# A minibinder against a Comamonadaceae phage tail protein

How does a small protein grip a surface that offers mostly hydrocarbon? Our site, on a phage tail protein from Comamonadaceae, was largely helical and lined with leucine, valine and alanine, with a few polar side chains among them. A binder had to cover that surface closely without stranding polar groups away from water.

The target sequence: MNGRRAVAVPLQEAIKRAGGDVTTLHLMKPRTGDLRGLLLAEVLQMKADTMAALIPRISVPTLIKSEVEDLDPADLVACSVEVASFLVPKAALDSLPA

The starting 63-residue binder: STKKIFIKLYRRLIRILQAWIKYLENSDSDEEYFGEYTKEELIEILKDQIKRLRSMIQALENS

Predicted structure:
């Protein structure tokens, strides 16, 4: 959030936490370090293990892997779409609807 | 409805993957930033993903 691009994902099913439920998840645009050990193709395929590794690195509040694995399926897909959108090369953005 | 949410998300992802494919088709072939896949292999992976997403949309519309 410190000048870094982020997107809000309102959750269909809140993440249960002792400190209070999370009803909206914010995802920051991944940096190169956030993608370490992960394949771009697997991110774009929404591979469950890949998304469970990536989302904890970029989410606010910070999730753990098990919380990502317990997301409602629609919420996981929504997060995956937003991540894929962040990764579109600038040259390709002119091909997308505004 | 849950069905409408998935269809909307899958359609948006298809557009993102199509933009990626167009970019890769027009890019220099010596870019090595794609991990273990060649540009041509990545294009095929993305085309296969679009096919799967279209099948999932059709299944939801027919359910």
């Amino acid at each position: 959030m410190n000048g870094r691009r982020a997107v809000a994902v309102p959750l269909q099913e809140a993440i249960k936490r002792a400190g209070g439920d999370v009803t909206t998840l914010h995802l920051m645009k991944p940096r190169t370090g956030d993608l370490r050990g992960l394949l771009l193709a697997e991110v774009l395929q929404m591979k469950a293990d890949t998304m469970a590794a990536l989302i904890p690195r970029i989410s606010v509040p910070t999730l753990i892997k098990s919380e990502v694995e317990d997301l409602d399926p629609a919420d996981l897909v929504a997060c995956s779409v937003e991540v894929a959108s962040f990764l579109v090369p600038k040259a390709a953005l002119d091909s997308l609807p505004a | 409805s849950t069905k409408k949410i998935f269809i909307k998300l899958y359609r948006r992802l298809i557009r993102i993957l199509q933009a990626w494919i167009k970019y890769l088709e027009n890019s220099d072939s010596d870019e090595e930033y794609f991990g273990e896949y060649t540009k041509e292999e990545l294009i095929e992976i993305l085309k296969d993903q679009i096919k799967r997403l279209r099948s999932m949309i059709q299944a939801l519309e027919n359910s």

All structures and binding effects here were computed, not measured in a laboratory. The binder presented two helices joined by a loop. Each mutant was built on the best design so far, which we will call the reference, and compared with it.

## Helix 1 and the connecting loop

Introducing W20Y was predicted to raise binding. In helix 1, Trp20 had lain against the target's Leu40, Leu44, Leu87, Val88 and Pro89. Tyrosine kept all but Leu87, while the binder's Ile16 gained the target's Val88 and Leu93. Perhaps the smaller ring let the helix settle more comfortably. This mutant became the reference.

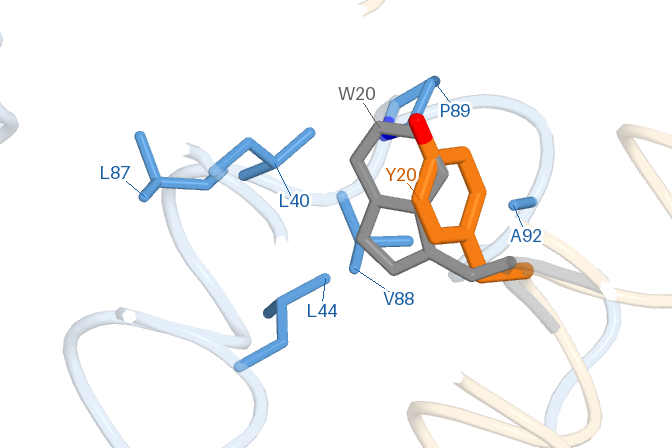
W20Y, with the old side chain gray, the new one orange, and target residues including Leu40, Leu44, Val88 and Pro89 blue. Each close-up shows one of several predicted models, with close polar atoms joined by dashes; a bond that most other predictions lack is treated as absent in the text.

With T2I/S27D/F34L, the modelled binder held the target less firmly. Ile2 grazed the target's Ala74, loop position 27 stayed out of contact, and Leu34 reached the target's Leu40, where Phe34 had lacked a steady contact. These contacts did not explain the loss, and we kept the reference.

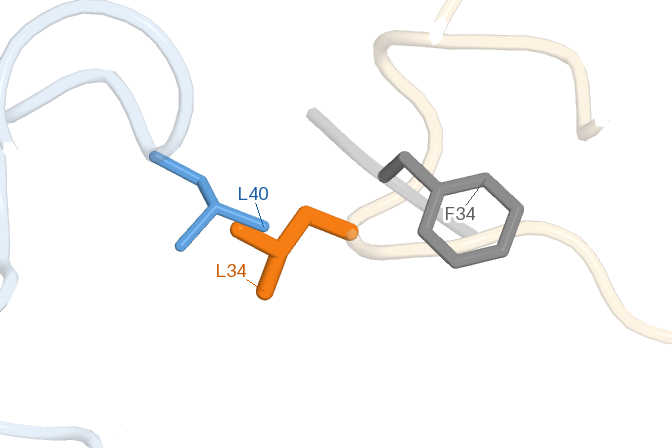
F34L beside the target's Leu40.

## The face toward the target's Ala74 and Val77

The predicted verdict on T2I/Y10F/M56Q was essentially unchanged binding, so the reference stayed. Ile2 brushed the target's Asp72 and Ala74, and position 56 in helix 2 remained unengaged. Phe10 rested on the target's Val77 just as Tyr10 had, suggesting that the hydroxyl was dispensable.

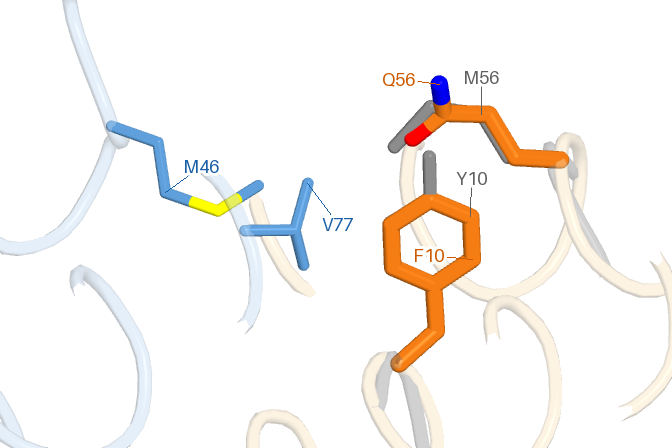
Y10F and M56Q, with the target's Met46 and Val77.

Versus the reference, M56Q alone was predicted to bind about equally well. Neither methionine nor glutamine made steady contact with the target, which probably explained the indifference. The mutation was not retained.

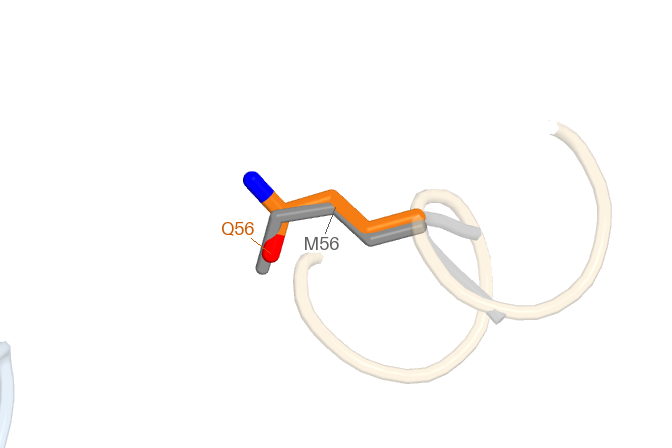
M56Q, with no target residue near enough to be drawn.

With L9M/Y10H/R52K, the binder appeared in the model to bind far less tightly, and the mutant was dropped. Met9 kept leucine's contacts with the target's Val77, Ala78 and Val81, and His10 still met Val77. In helix 2, Lys52 lost arginine's faint touch on the target's Gln45. A more flexible chain and a more polar ring may have suited this greasy patch poorly, but the contacts revealed little.

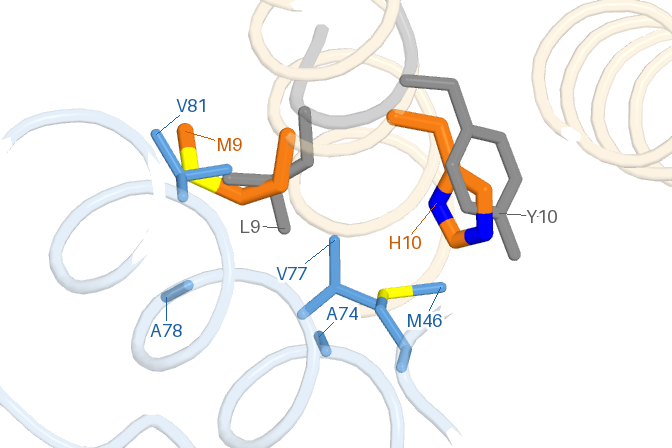
L9M and Y10H near the target's Val77, Ala78 and Val81.

Once L9T/Y10F/E36I was introduced, the binder was expected to bind much more loosely, so it too was set aside. The short, polar Thr9 kept the target's Val81 but lost Val77 and Ala78. In the loop, Ile36 gave up glutamate's contact with the target's Leu39. Phe10 still met Val77 and had been tolerated earlier, so suspicion fell on the other two mutations.

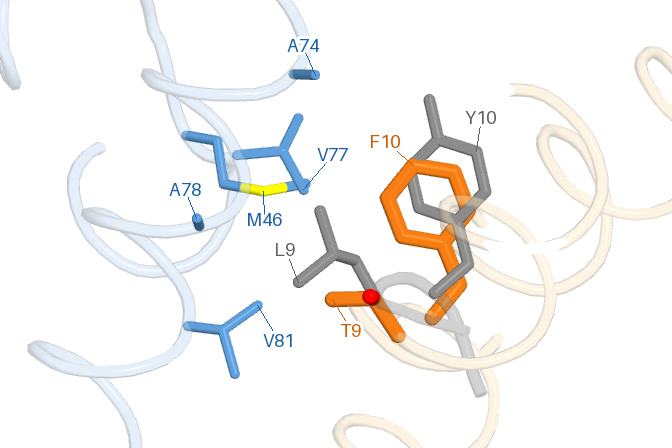
L9T and Y10F near the target's Val77, Ala78 and Val81.

Introducing T2I alone was predicted to leave binding about the same. Thr2 had made no steady contact, and isoleucine only skimmed the target's Ala74, presumably burying too little surface to matter. The reference stood.

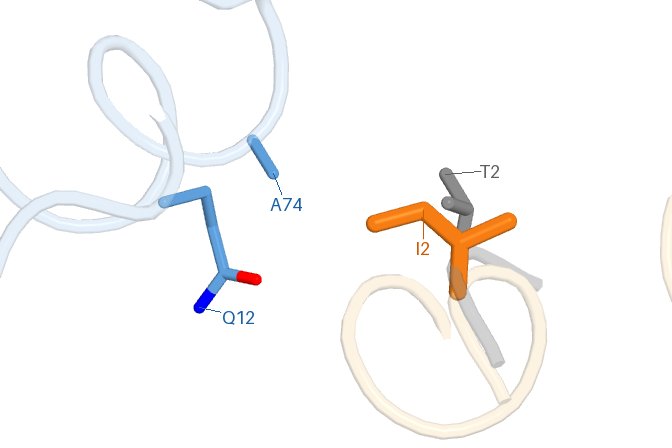
T2I near the target's Gln12 and Ala74.

## The middle of the site, around the target's Leu44 and Met46

With L13K, the binder was computed to hold the target less firmly, and we kept leucine. Leu13, in helix 1, had nestled against the target's Met46, whereas lysine hydrogen-bonded to the backbone of the target's Leu44. The binder's Leu17 lost Leu44, and its Gln49 lost a hydrogen bond to the target's Gln45 backbone. The new bond apparently did not repay the cost of placing a charge among nonpolar residues.

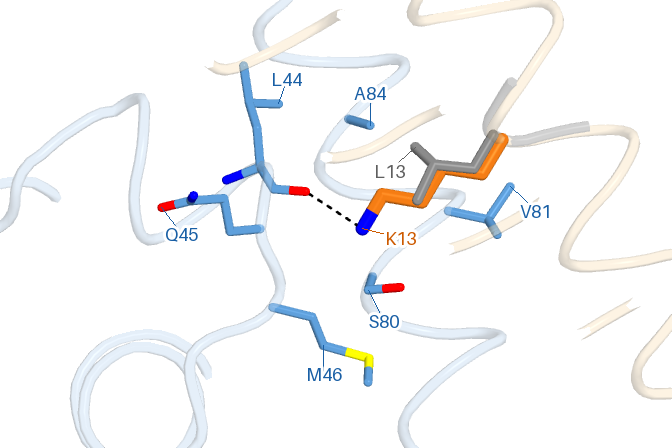
L13K among the target's Leu44, Gln45, Met46 and Val81.

The computed verdict on L17G was sharply reduced binding. Leu17 had leaned on the target's Leu44; glycine offered no side chain, and the binder's Tyr20 lost Leu44 as well. Glycine also tends to destabilize helices, so both packing and fold may have suffered. Leucine stayed.

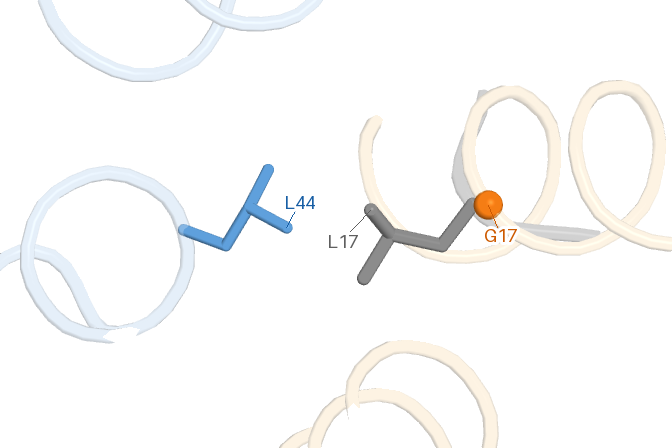
L17G opposite the target's Leu44.

Versus the reference, R15A/Y20W/Q49R was predicted to bind far worse and was discarded. Ala15, like arginine, only brushed the target near Leu96. Arg49 preserved glutamine's contacts with the target's Gln45, and Trp20 regained the target's Leu87. However, the binder's Ile16 lost Leu93, and its Leu17 lost Leu44. Undoing W20Y plausibly contributed, though the other mutations could not be cleared.

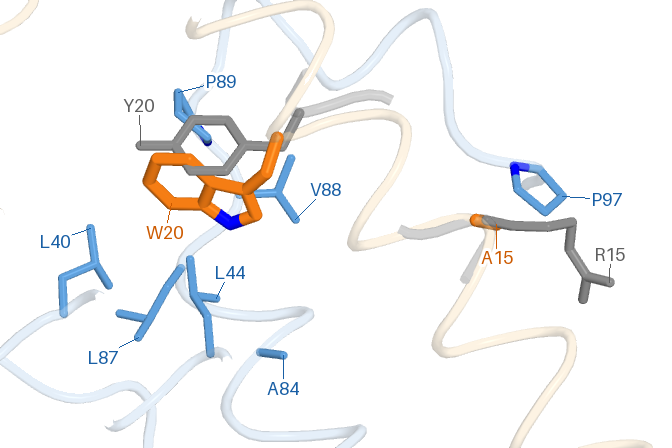
Y20W and R15A, with target residues including Leu44, Leu87, Val88 and Pro97.

With Q49L, the binder appeared to bind less tightly in the prediction. From helix 2, Gln49 had hydrogen-bonded to the backbone of the target's Gln45. Leucine touched the target's Leu44 and Gln45 but could not supply that bond, and the binder's Tyr20 and Leu46 both lost Leu44. A polar partner seemed preferable here, and glutamine remained.

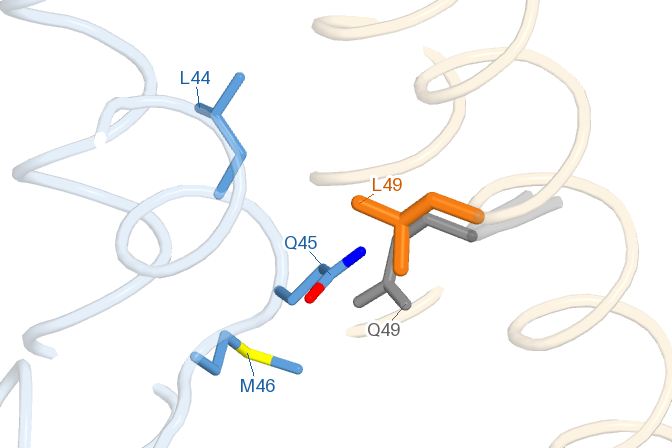
Q49L beside the target's Leu44, Gln45 and Met46.

Once F6Y/L13V/L46I was introduced, the modelled binder bound much more loosely. Tyr6 gained a hydrogen bond to the target's Ala74 backbone but lost Val77. Val13 touched the target's Val81 instead of Met46, while Ile46 kept leucine's contact with the target's Leu44. This mutant alone could not apportion the blame, and the reference was unchanged.

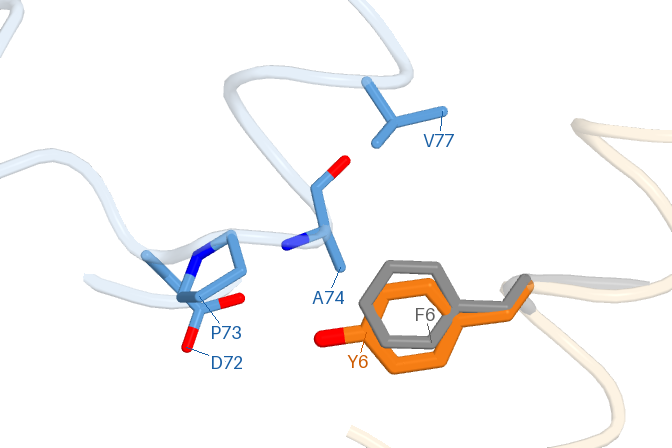
F6Y near the target's Pro73, Ala74 and Val77.

Introducing L13W was predicted to lower binding greatly. Tryptophan kept the target's Met46, added Leu44, Gln45 and Val81, and hydrogen-bonded to the Leu44 backbone, yet the binder's Leu17 lost Leu44. The bulky ring probably crowded its neighbors despite its wider reach. It was not kept.

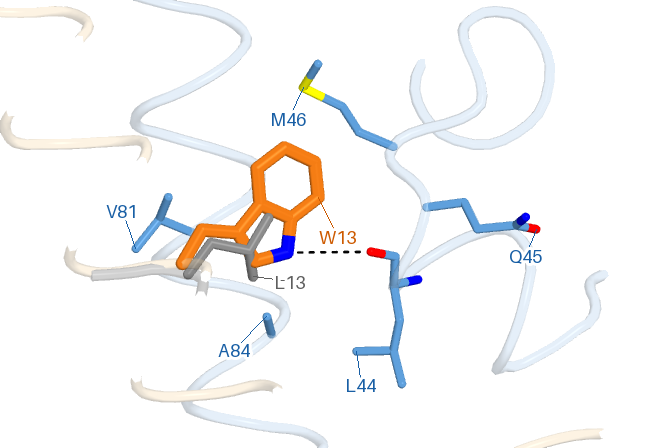
L13W among the target's Leu44, Gln45, Met46 and Val81.

With L13V alone, the modelled binder held the target much less firmly, enough to account plausibly for the F6Y/L13V/L46I result. Valine traded the target's Met46 for Val81, and again the binder's Leu17 lost Leu44. Since smaller, larger and charged replacements had all fared worse, leucine's shape and nonpolar character both seemed to matter, and it stayed.

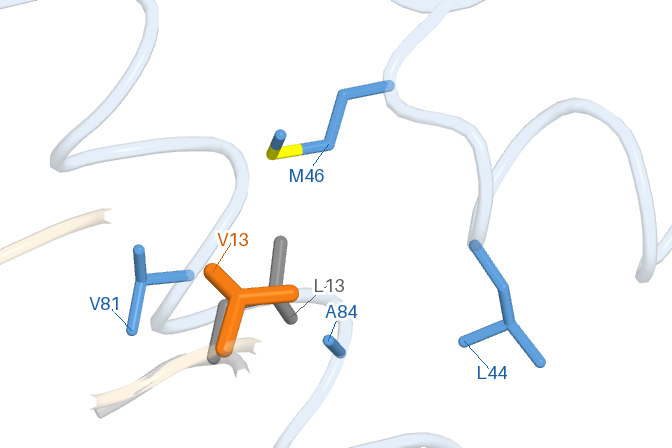
L13V near the target's Met46 and Val81.

The predicted verdict on L9N/L13K/Y23L was greatly reduced binding, with no reliable bound structure from which to read new contacts. The mutations put polar groups in place of the leucines facing the target's Val77, Val81 and Met46, and removed the ring lying on its Pro89, Ala91 and Ala92. L13K had already been unfavorable alone, and the others may have compounded it. We kept the reference.

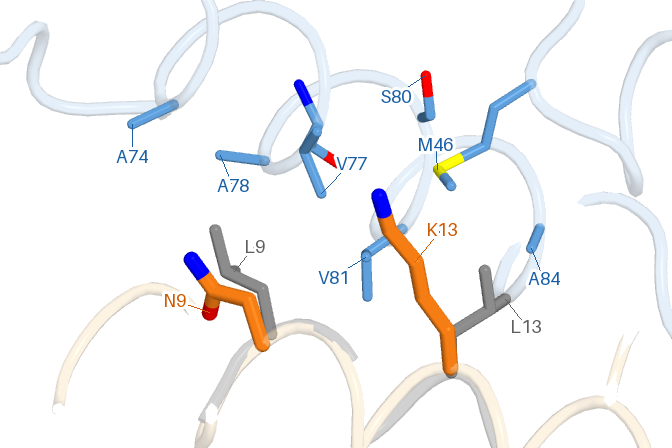
L13K and L9N laid onto the reference's pose, near the target's Met46, Val77 and Val81.

Versus the reference, R12N/L17Y/Q49L was computed to bind far worse. Asn12 forfeited arginine's salt bridge to the target's Glu82, and Leu49 again lacked the hydrogen bond to Gln45. Tyr17 kept the target's Leu44, bonded to its backbone and reached Ala84, apparently without compensating. Only Q49L had been shown unfavorable by itself, and none of these mutations was retained.

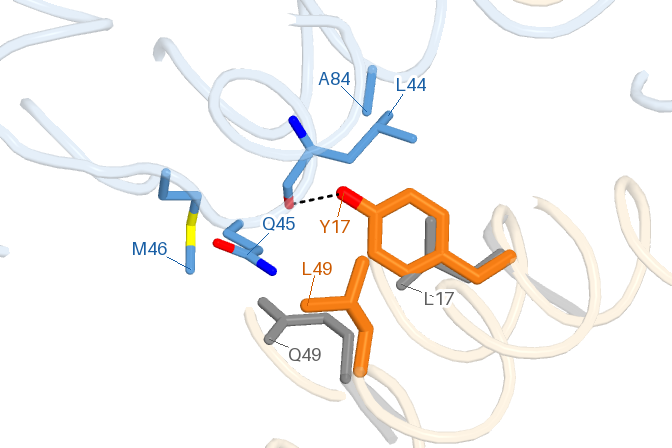
Q49L and L17Y around the target's Leu44, Gln45, Met46 and Ala84.

## Helix 1 along the target's Ser85 and Val88

With T2I/F6Q/I16E, the binder appeared in the model to bind more tightly, and this became the reference. Ile16 had lain against the target's Ala84, Ser85, Val88 and Leu93; glutamate kept Leu93 and hydrogen-bonded to Ser85. Gln6 retained the target's Val77 while releasing Pro73 and Ala74, and Ile2 now rested on its Gln12 and Ala74. The binder's Leu13 gained Val81 and Ala84, although Leu17 lost Leu44, so that contact was evidently not indispensable. T2I alone had been neutral, which pointed toward F6Q, I16E or the combination, without separating them.

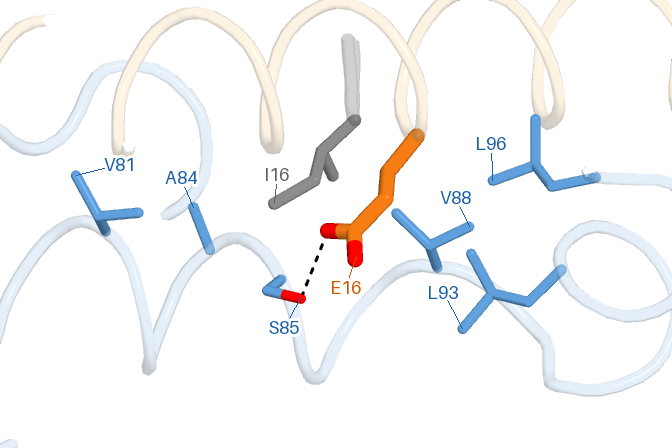
I16E near the target's Ala84, Ser85, Val88 and Leu93.

Once L17I/Y20M/R52S was introduced, the binder was predicted to bind far more loosely, and no dependable complex emerged. In the reference, Leu17 had grazed the target's Val88, Tyr20 had covered Val88 and Pro89, and Arg52 had hydrogen-bonded to the Gln45 backbone. Losing the ring and arginine's reach could both have mattered, but neither was tested alone. The mutant was dropped.

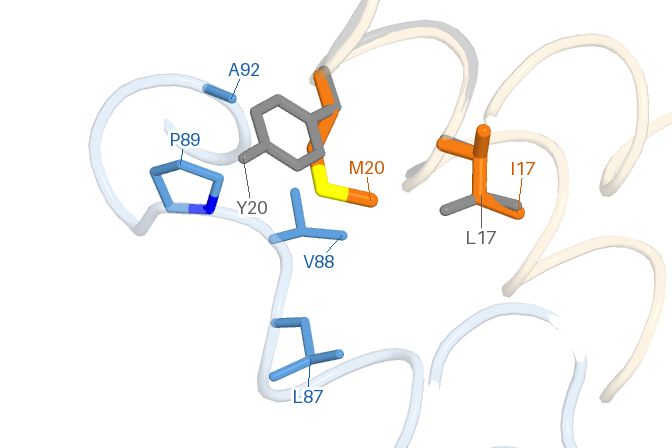
Y20M and L17I laid onto the reference's pose, near the target's Leu87, Val88, Pro89 and Ala92.

## What this target asked of a binder

The best design carried T2I/F6Q/I16E/W20Y and was predicted to bind far better than the start, with a confidently modelled interface.

Its sequence: SIKKIQIKLYRRLIRELQAYIKYLENSDSDEEYFGEYTKEELIEILKDQIKRLRSMIQALENS

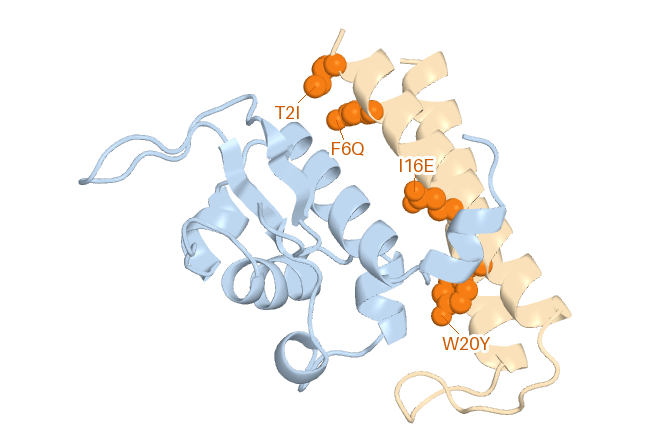
The final complex, with the target pale blue, the binder pale orange and the side chains that differ from the start as orange spheres.

The predictions favored a well-fitted nonpolar face on helix 1: leucine at binder position 13 against the target's Met46 and Val81, leucine at 17, and tyrosine over tryptophan at 20, against Val88 and Pro89. Less directly, they supported leucine at 9 and aromatic rings at 10 and 23.

Around that face, they favored polar side chains with partners, most clearly the binder's Gln49 at the target's Leu44–Gln45 backbone. The best design also paired its Arg12 with the target's Glu82, Glu16 with Ser85, and Arg52 with the Gln45 backbone, though these were never tested singly.

The changes to avoid, according to the predictions, were added bulk, a shorter branched chain or a charge at position 13, glycine at 17, and leucine at 49. Extra contacts alone did not ensure better predicted binding; fit appeared to matter more.